The surface this binder covers is a stretch of beta strands with a helix alongside, where aromatic side chains lie among charged ones. It belongs to an iron-sulfur cluster assembly accessory protein from a Betaproteobacteria bacterium. Every structure and binding effect here is computed, not measured.

The target reads: MITITQNAAERIRQSATESGMESPVLRVAAKPAADGTLEFGMGFDQERPGDTTVKLDGIVVVVAEPSREYVEGTRIDFVEMEPGDFRFIFAPAGEAGEP

The starting binder, a nanobody, reads: QVQLVESGGGLVQAGGSLRLSCAASGATLSIQTVTWFRQAPGKEREFVAAVNRSGGSTTYLPSVKGRFTISRDNAKNTVYLQMSSLKPEDTAVYYCGGSRWLNPPPFDDEDYWGQGTQVTVSS

Here is the predicted structure of the unmutated complex.
């Protein structure tokens, strides 16, 4: 199950509003990299046949079949890495005692 | 359709400064991230800097951090790369790319590309 923090959800909703979207759909994708780590991406898209759809903090999130196993247990957060340097991160669930 | 046009390149002496502009037109609401890349002769294209739509998230190549600043003017649909303390190794064609992804990848998988602007730093 994907989880999303309040910080990340608010930033995603703000990005949708800035882009003029009334009913944004967030696509989350993941694939293994050559070094065995996971590469993640997320962006606005449409629902497609075969997607797994969940609603997280008011955001409709879709995951295509090939990504489904890789996004399982991932927490999406929006954090300040350095002053003025904000990034979305994808981390294993449970880092702060999350389910 | 989105078009990206770079400008502001030129010849400058080492230690000098230039400001590059990346002007976007067309259906620009789809662009979430703007990234500057550069490609020197005989080398692979490399990431330089990225900024998100709001301007609140920036990322830099370590070798340019502290010398280059990326910024965004959404009213003008334009992203700037202020380059200072330029070195001969900064010589390259600079490209801007636009992506629909909210998390900017450190690779050249952009949805839209400009045609590039030459920056030449003489010693």
């Amino acid at each position: 199950m994907i989880t999303i923090t309040q910080n990340a959800a608010e930033r995603i909703r703000q990005s949708a509003t800035e882009s003029g979207m009334e009913s944004p759909v967030l696509r989350v994708a993941a694939k293994p990299a050559a070094d065995g780590t996971l590469e993640f991406g997320m962006g606005f898209d449409q629902e497609r046949p075969g997607d797994t759809t969940v609603k997280l903090d008011g955001i409709v999130v879709v995951v295509a079949e090939p990504s489904r196993e890789y996004v399982e247990g991932t927490r999406i957060d929006f954090v300040e890495m350095e002053p003025g340097d904000f990034r979305f991160i994808f981390a294993p669930a449970g880092e702060a005692g999350e389910p | 359709q989105v078009q990206l046009v770079e400008s502001g390149g030129g010849l400058v002496q080492a230690g000098g400064s230039l400001r590059l502009s990346c002007a976007a037109s067309g259906a620009t609401l789809s662009i979430q991230t703007v990234t500057w890349f550069r490609q020197a002769p005989g080398k692979e294209r490399e990431f330089v800097a990225a900024v998100n739509r709001s301007g609140g998230s920036t990322t830099y190549l370590p070798s340019v951090k502290g010398r280059f600043t990326i910024s965004r003017d959404n009213a003008k649909n334009t992203v700037y790369l202020q380059m200072s303390s330029l070195k001969p190794e900064d010589t390259a064609v600079y490209y801007c790319g636009g992506s629909r992804w909210l998390n900017p990848p450190p690779f050249d998988d952009e949805d839209y590309w400009g045609q590039g602007t030459q920056v030449t730093v003489s010693s």

Numbering runs sequentially along each chain, without an antibody scheme. Mutations are always in the binder, and each trial modifies the incumbent, the best design so far. The first incumbent has no reliable pose on the target.

## Trial 1: CDR1 and CDR2

Should Q32Y, R53Y and S54Q, at positions with no known contacts yet, be considered a gain-of-binding variant? No, predicted binding falls. The pose stays uncertain, so no contact explains the loss.

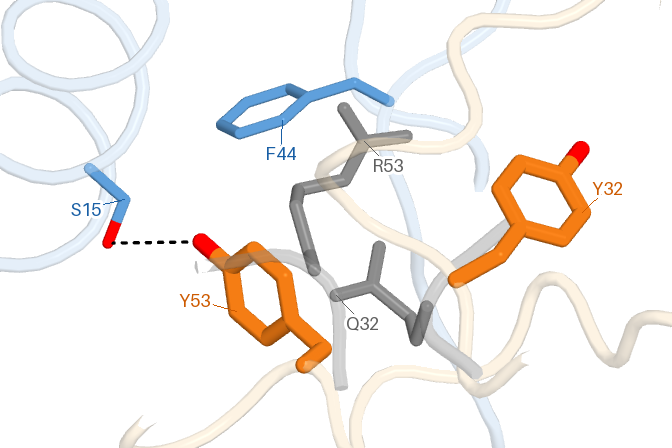
R53Y and Q32Y near target Ser15 and Phe44, with old side chains gray, new ones orange and target residues blue. In every panel, a dashed line is a polar contact in that particular model; the text goes by what most predictions agree on, which may be fewer bonds.

## Trial 2: CDR1 and CDR3

What verdict would you give L29S, R100K and F107T, again with no contacts to go on? Unfavourable; computed binding goes down. This variant also fails to settle, leaving the cause unclear.

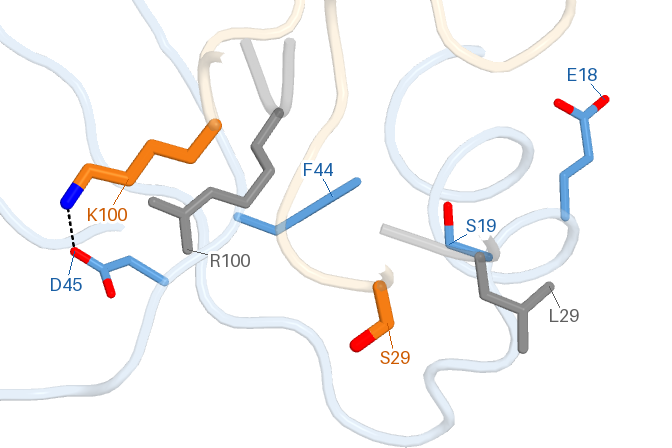
R100K and L29S with target Glu18, Ser19, Phe44 and Asp45.

## Trial 3: CDR2 and CDR3

Would G55L, R100K and E110I make the still unplaced binder a stronger or a weaker candidate? Stronger, by prediction, and all three are carried forward. A pose emerges: Leu55 rests against target Arg11, Phe78 and Phe88, while Lys100 meets target Phe44 and forms a salt bridge with Asp45. Ile110 has no lasting partner. Covering aromatic rings with leucine plausibly helps, though no mutation is tested alone.

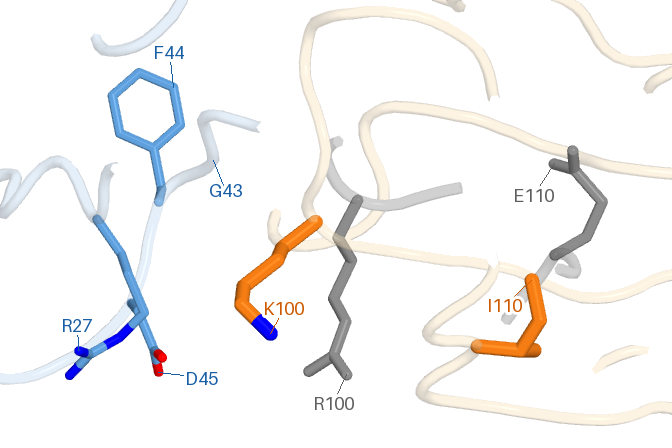
R100K and E110I with target Arg27, Phe44 and Asp45.

## Trial 4: Positions 55 and 59

Leu55 occupies that aromatic patch, and Thr59 grazes target Arg87. How would L55F and T59A change engagement? They strengthen it in the model, and both stay. Phe55 keeps leucine's partners, perhaps covering them more fully, while Ala59 makes no steady contact.

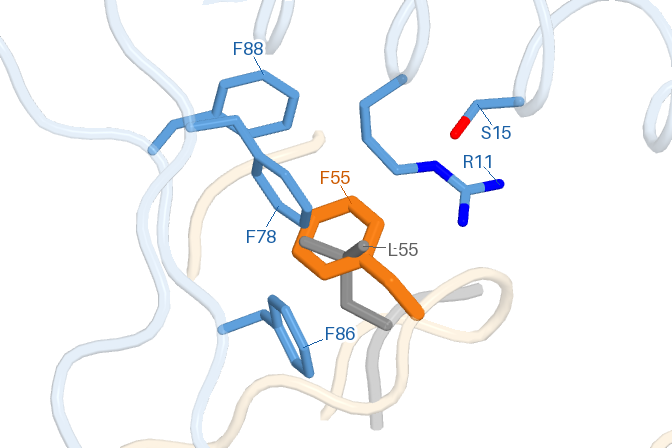
L55F beside target Arg11, Phe78, Phe86 and Phe88.

## Trial 5: Positions 103 and 107

Asn103 hydrogen-bonds to the target backbone at Phe40 and Met42 and touches Phe90; Phe107 lies across target residues 29–31 and 39–41. Do N103L and F107E help or harm? They harm predicted binding badly. No dependable pose remains. Leucine's side chain cannot hydrogen-bond, and glutamate brings charge to a packing site, so either could be responsible.

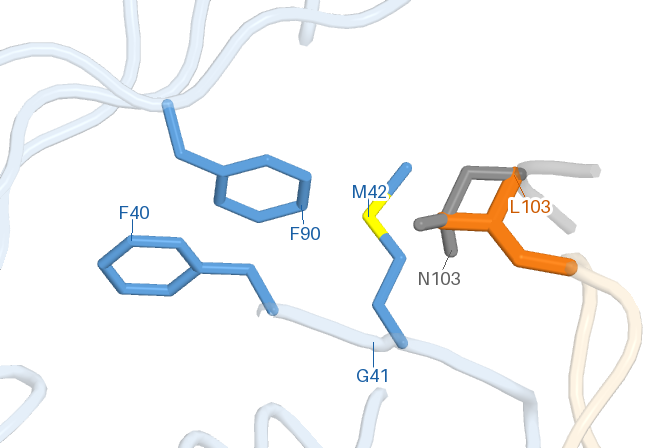
N103L near target Phe40, Met42 and Phe90.

## Trial 6: Four smaller side chains

Leu29 touches target Ser19, while Phe55, Asn103 and Phe107 hold the contacts just described. Is L29S, F55G, N103A and F107A together a gain-of-binding variant? No, it is expected to lose heavily. The pose becomes uncertain, and with so much contact surface removed, no single cause stands out.

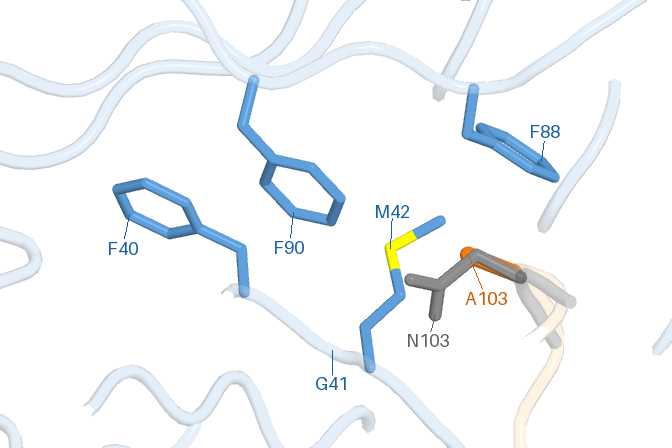
N103A near target Phe40, Met42 and Phe88.

## Trial 7: Two polar positions

Ser54 hydrogen-bonds to Arg11, Ser15 and Glu18 on the target helix, and Asn103 to the strand backbone. What verdict do S54R and N103S deserve? Very unfavourable; modelled binding drops sharply. The binder has no clear placement. Arginine may be too long for its site, or serine too short.

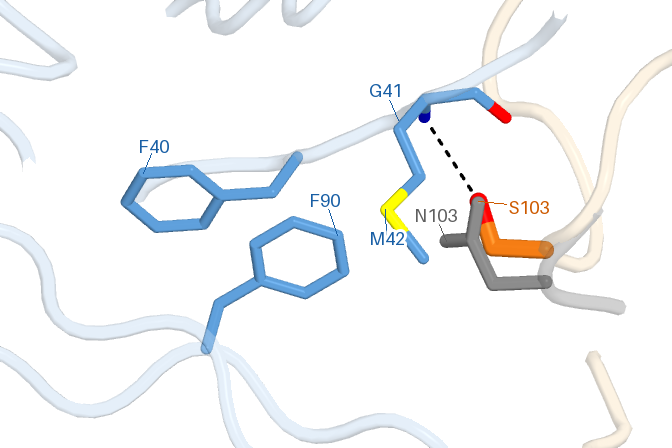
N103S near target Phe40, Gly41 and Met42.

## Trial 8: Three hydrophobic positions

Leu102 pairs backbones with target Met42 and nestles against Met42 and Phe44; Leu29 touches Ser19, and Phe107 covers the strands. Would L29I, L102E and F107V make a stronger or a weaker candidate? Much weaker, the prediction says. The pose shifts: Ile29 skims target Phe44 and Asp45, Glu102 meets Gly41, and Val107 loses contact. A charge probably suits this oily site poorly.

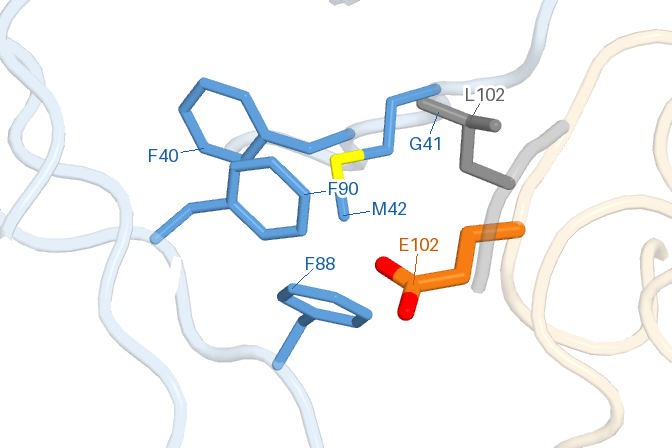
L102E with target Phe40, Met42 and Phe88.

## Trial 9: Two aromatic rings

Phe55 sits in its patch, and Trp101 lies over target Ala29, Gly41 and Met42. How would F55N and W101I change engagement? They weaken it greatly in the computation. No trustworthy pose survives. Target glycine leaves a flat surface that may suit a broad ring better than branched isoleucine.

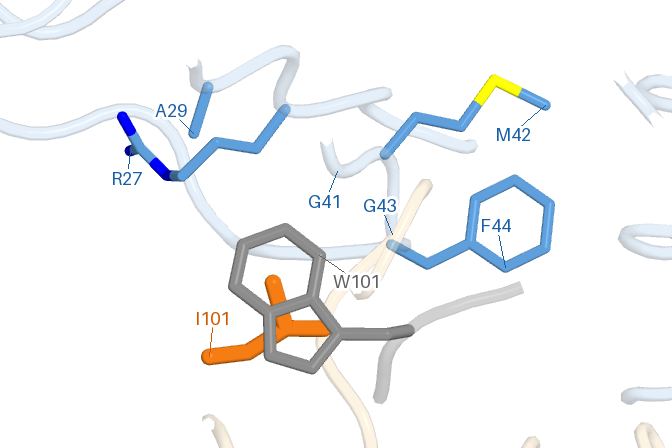
W101I with target Ala29, Gly41 and Met42.

## Trial 10: Helix and strand contacts

Ser54 bonds to the helix, while Phe55, Trp101 and Phe107 supply packing. Do S54T, F55L, W101P and F107V help or harm? They do severe predicted harm, and the pose is lost. Leu55 supported a pose earlier, so suspicion falls more on the others, especially proline, which removes a large ring and constrains the loop.

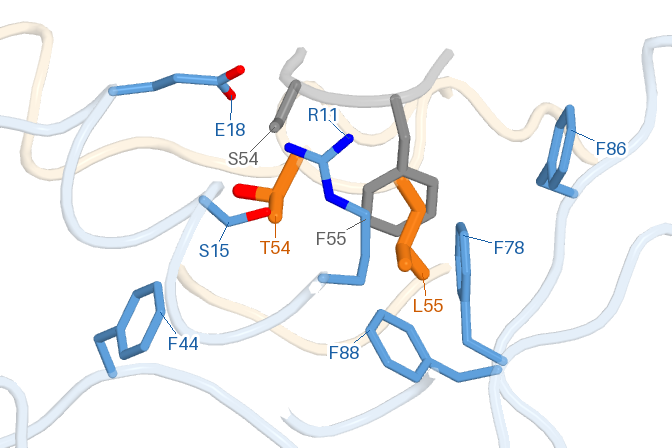
F55L and S54T with target Arg11, Ser15, Glu18 and Phe78.

## Trial 11: Positions 29 and 107

Leu29 still touches target Ser19, and Phe107 still spans the strands. Should L29S with F107A count as a gain-of-binding variant? Yes, it gains predicted binding and becomes the incumbent. Ser29 brushes target Ser19 and Met21, and Ala107 has no stable contact. Elsewhere, Ser57 gains packing with target Phe86, Thr58 pairs backbones with Gly84, and Lys65 forms a salt bridge with Glu82.

Less bulk may let the binder reseat itself. Both mutations appear in trial 6, which points to F55G or N103A as the trouble there.

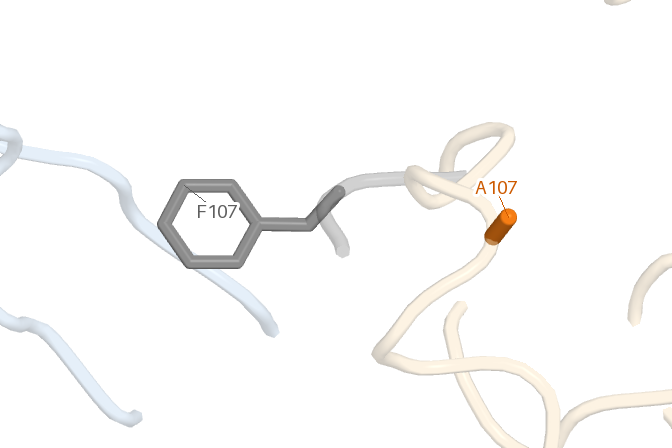
F107A, with no target residue close enough to be drawn.

## Trial 12: Across two loops

Phe55 holds its patch, Ala59 grazes target Asp85 and Arg87, and Lys100 touches Asp45. Asn103 now lies against target Arg87 and Phe88, bonding to the latter's backbone. What is the verdict on F55G, A59T, K100R and N103S? Strongly unfavourable; computed binding plunges. The pose is unresolved, plausibly because positions 55 and 103 both give up their hold near target Phe88.

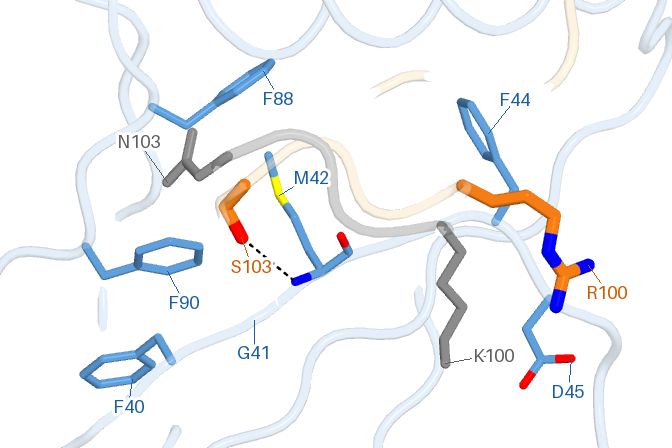
N103S and K100R with target Met42, Asp45 and Phe88.

## Trial 13: Backbone partners

Thr58 pairs backbones with target Gly84, and Leu102 with Met42 while also touching Phe88. Would T58K and L102I give a stronger or a weaker candidate? Far weaker, as modelled, with no convincing pose. Both new residues can still make backbone bonds, so side-chain shape may be at fault: isoleucine branches closer to the backbone than leucine does.

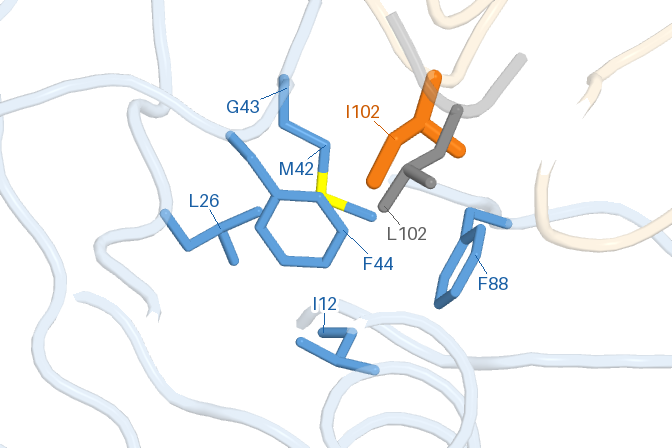
L102I among target Leu26, Met42, Phe44 and Phe88.

## Trial 14: All three loops

Gln32 bonds to target Ser19 and touches Phe44, Phe55 fills its patch, and Lys100 meets Asp45. How would Q32K, F55T and K100R change engagement? Predicted engagement weakens greatly. Lys32 keeps glutamine's contacts, and Arg100 forms a salt bridge with target Asp45, though close to the like-charged Arg48. Thr55 loses the patch and neighbouring CDR2 contacts disappear, making the missing ring a likely cause.

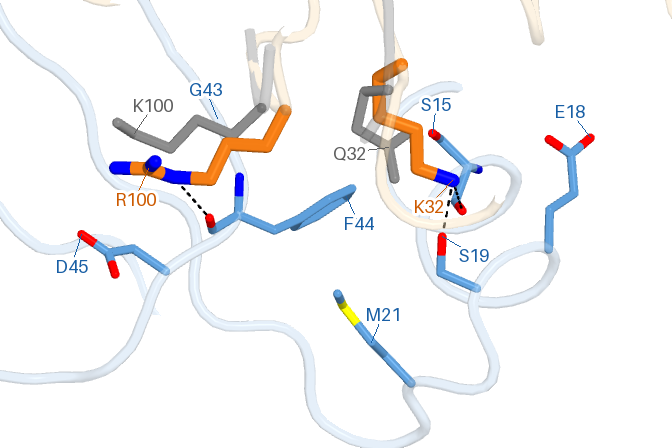
Q32K and K100R with target Ser15, Ser19, Phe44 and Asp45.

## Trial 15: Prolines in and out

Gln32 and Ser54 bond to the target helix, Leu102 pairs with Met42, and Pro104 leans on Arg87. Do Q32P, S54N, L102Q and P104L help or harm? They harm expected binding greatly. The binder sits differently, with Pro32 on target Gly43, Asn54 at Phe44, and Gln102 and Leu104 making only glancing contact. Moving prolines may reshape the loops, but the effects cannot be separated.

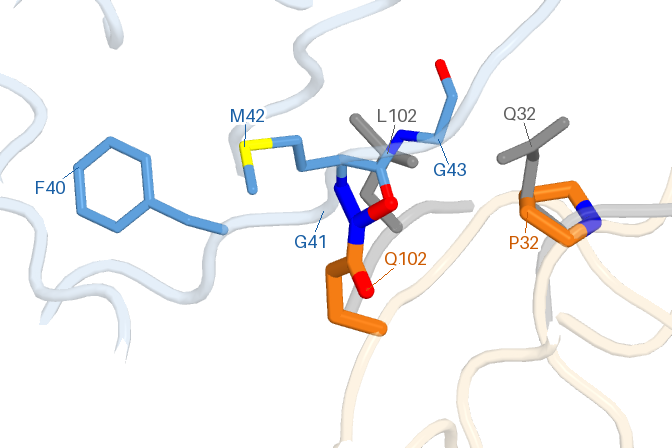
L102Q and Q32P with target Phe40, Gly41, Met42 and Gly43.

## Trial 16: Four modest swaps

Ser29 brushes target Ser19 and Met21, Phe55 holds its patch, Ala59 grazes Asp85 and Arg87, and Asp109 pairs with Lys31. Is S29A, F55Y, A59T and D109E together a gain-of-binding variant? Yes, computed binding rises, and all four are kept. Tyr55 adds target Phe86 to its partners, and Thr59 hydrogen-bonds to Asp85 and Arg87. Ala29 and Glu109 preserve the old contacts, so the gain may come from CDR2.

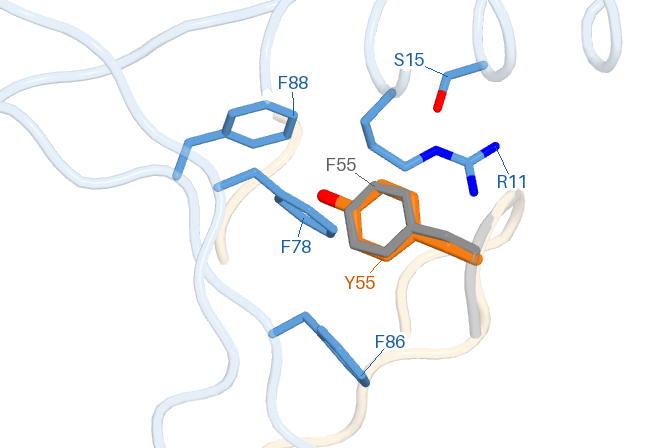
F55Y with target Arg11, Phe78, Phe86 and Phe88.

## Trial 17: Two arginines

Ser54 bonds to target Arg11, Ser15 and Glu18, and Thr59 to Asp85 and Arg87. What verdict would you give S54R and T59R? Very unfavourable; predicted binding falls steeply. Arg54 reaches along the helix to target Ser19, while Arg59 lies against the positive Arg87. Contacts with target Phe86 and Gly84 vanish, suggesting that bulk and repulsion lift CDR2 away.

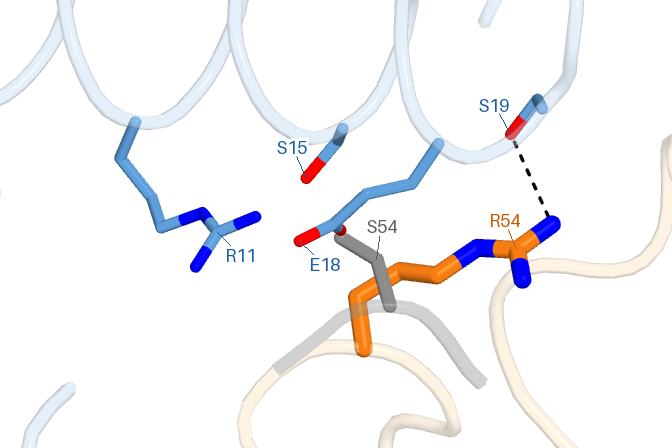
S54R beside target Arg11, Ser15, Glu18 and Ser19.

## Trial 18: Positions 55 and 100

Tyr55 covers the aromatic patch, and Lys100 lies against target Phe44 and Asp45. Would Y55R and K100V make a stronger or a weaker candidate? Much weaker in the model, which finds no firm pose. Arginine would bring positive charge toward target Arg11, while valine removes the charge that complements Asp45; either may matter.

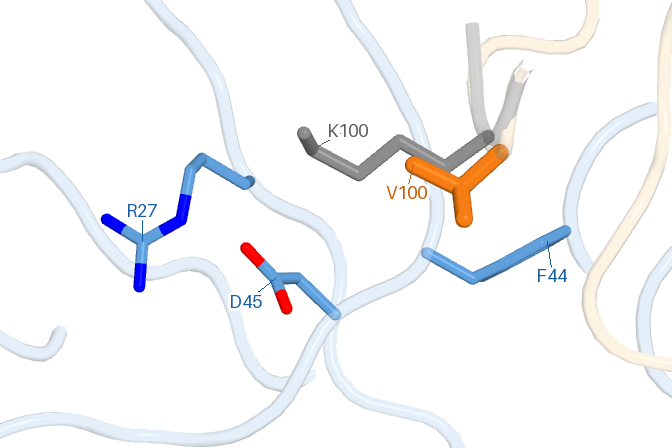
K100V with target Arg27, Phe44 and Asp45.

## Trial 19: Positions 55 and 101

Tyr55 holds the same patch, and Trp101 spans target Ala29 and Gly41 through Gly43. How would Y55G and W101F change engagement? They are predicted to weaken it sharply. The pose shifts, Gly55 has no lasting contact, and Phe101 reaches only target Gly41 and Met42. Ser54 also loses its bonds to target Ser15 and Glu18, so the large rings probably help position their neighbours.

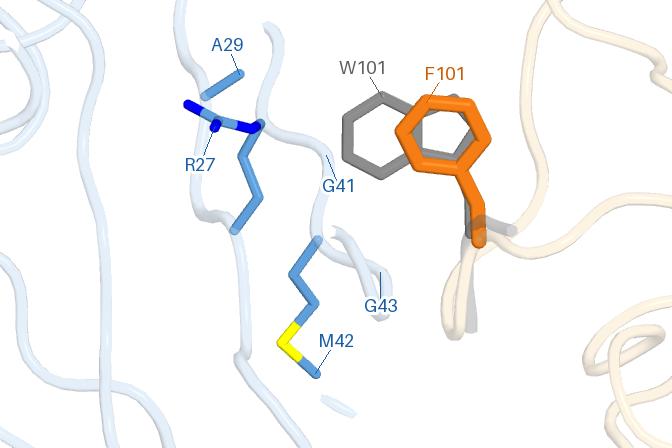
W101F with target Ala29, Gly41, Met42 and Gly43.

## What the target asks of a binder

The best design comes from trial 16, with a confidently modelled interface and far better predicted binding than the start. Its net mutations are L29A, G55Y, R100K, F107A, D109E and E110I.

Its sequence is: QVQLVESGGGLVQAGGSLRLSCAASGATASIQTVTWFRQAPGKEREFVAAVNRSYGSTTYLPSVKGRFTISRDNAKNTVYLQMSSLKPEDTAVYYCGGSKWLNPPPADEIDYWGQGTQVTVSS

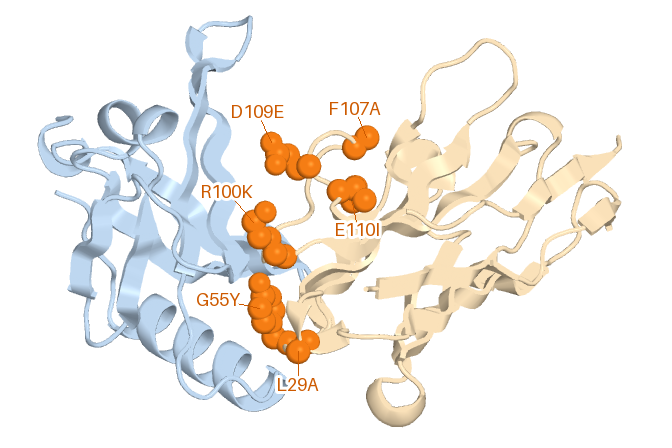
The final complex, with the target pale blue, the binder pale orange and side chains that differ from the start as orange spheres.

The predictions favor a large hydrophobic side chain at binder position 55, with tyrosine in the best design, against target Arg11, Phe78, Phe86 and Phe88. They favor keeping Trp101 over the glycine-rich strand, Leu102 paired with target Met42, and Asn103 bonded to the target backbone. Compact polar residues suit the rest of CDR2: Ser54 at the helix, and Ser57, Thr58 and Thr59 along target residues 84–87. Gln32 bonds to target Ser19, and complementary charges line the rim, with Lys100 near target Asp45, Lys65 at Glu82, and Asp108 and Glu109 at Lys31.

Positions 29 and 107 can be small, despite Phe107's many early contacts. Since mutations always come in groups, individual roles remain inferences, but the predictions argue against a small or charged residue at 55, arginine at 54 or 59, and replacing any of residues 101–103.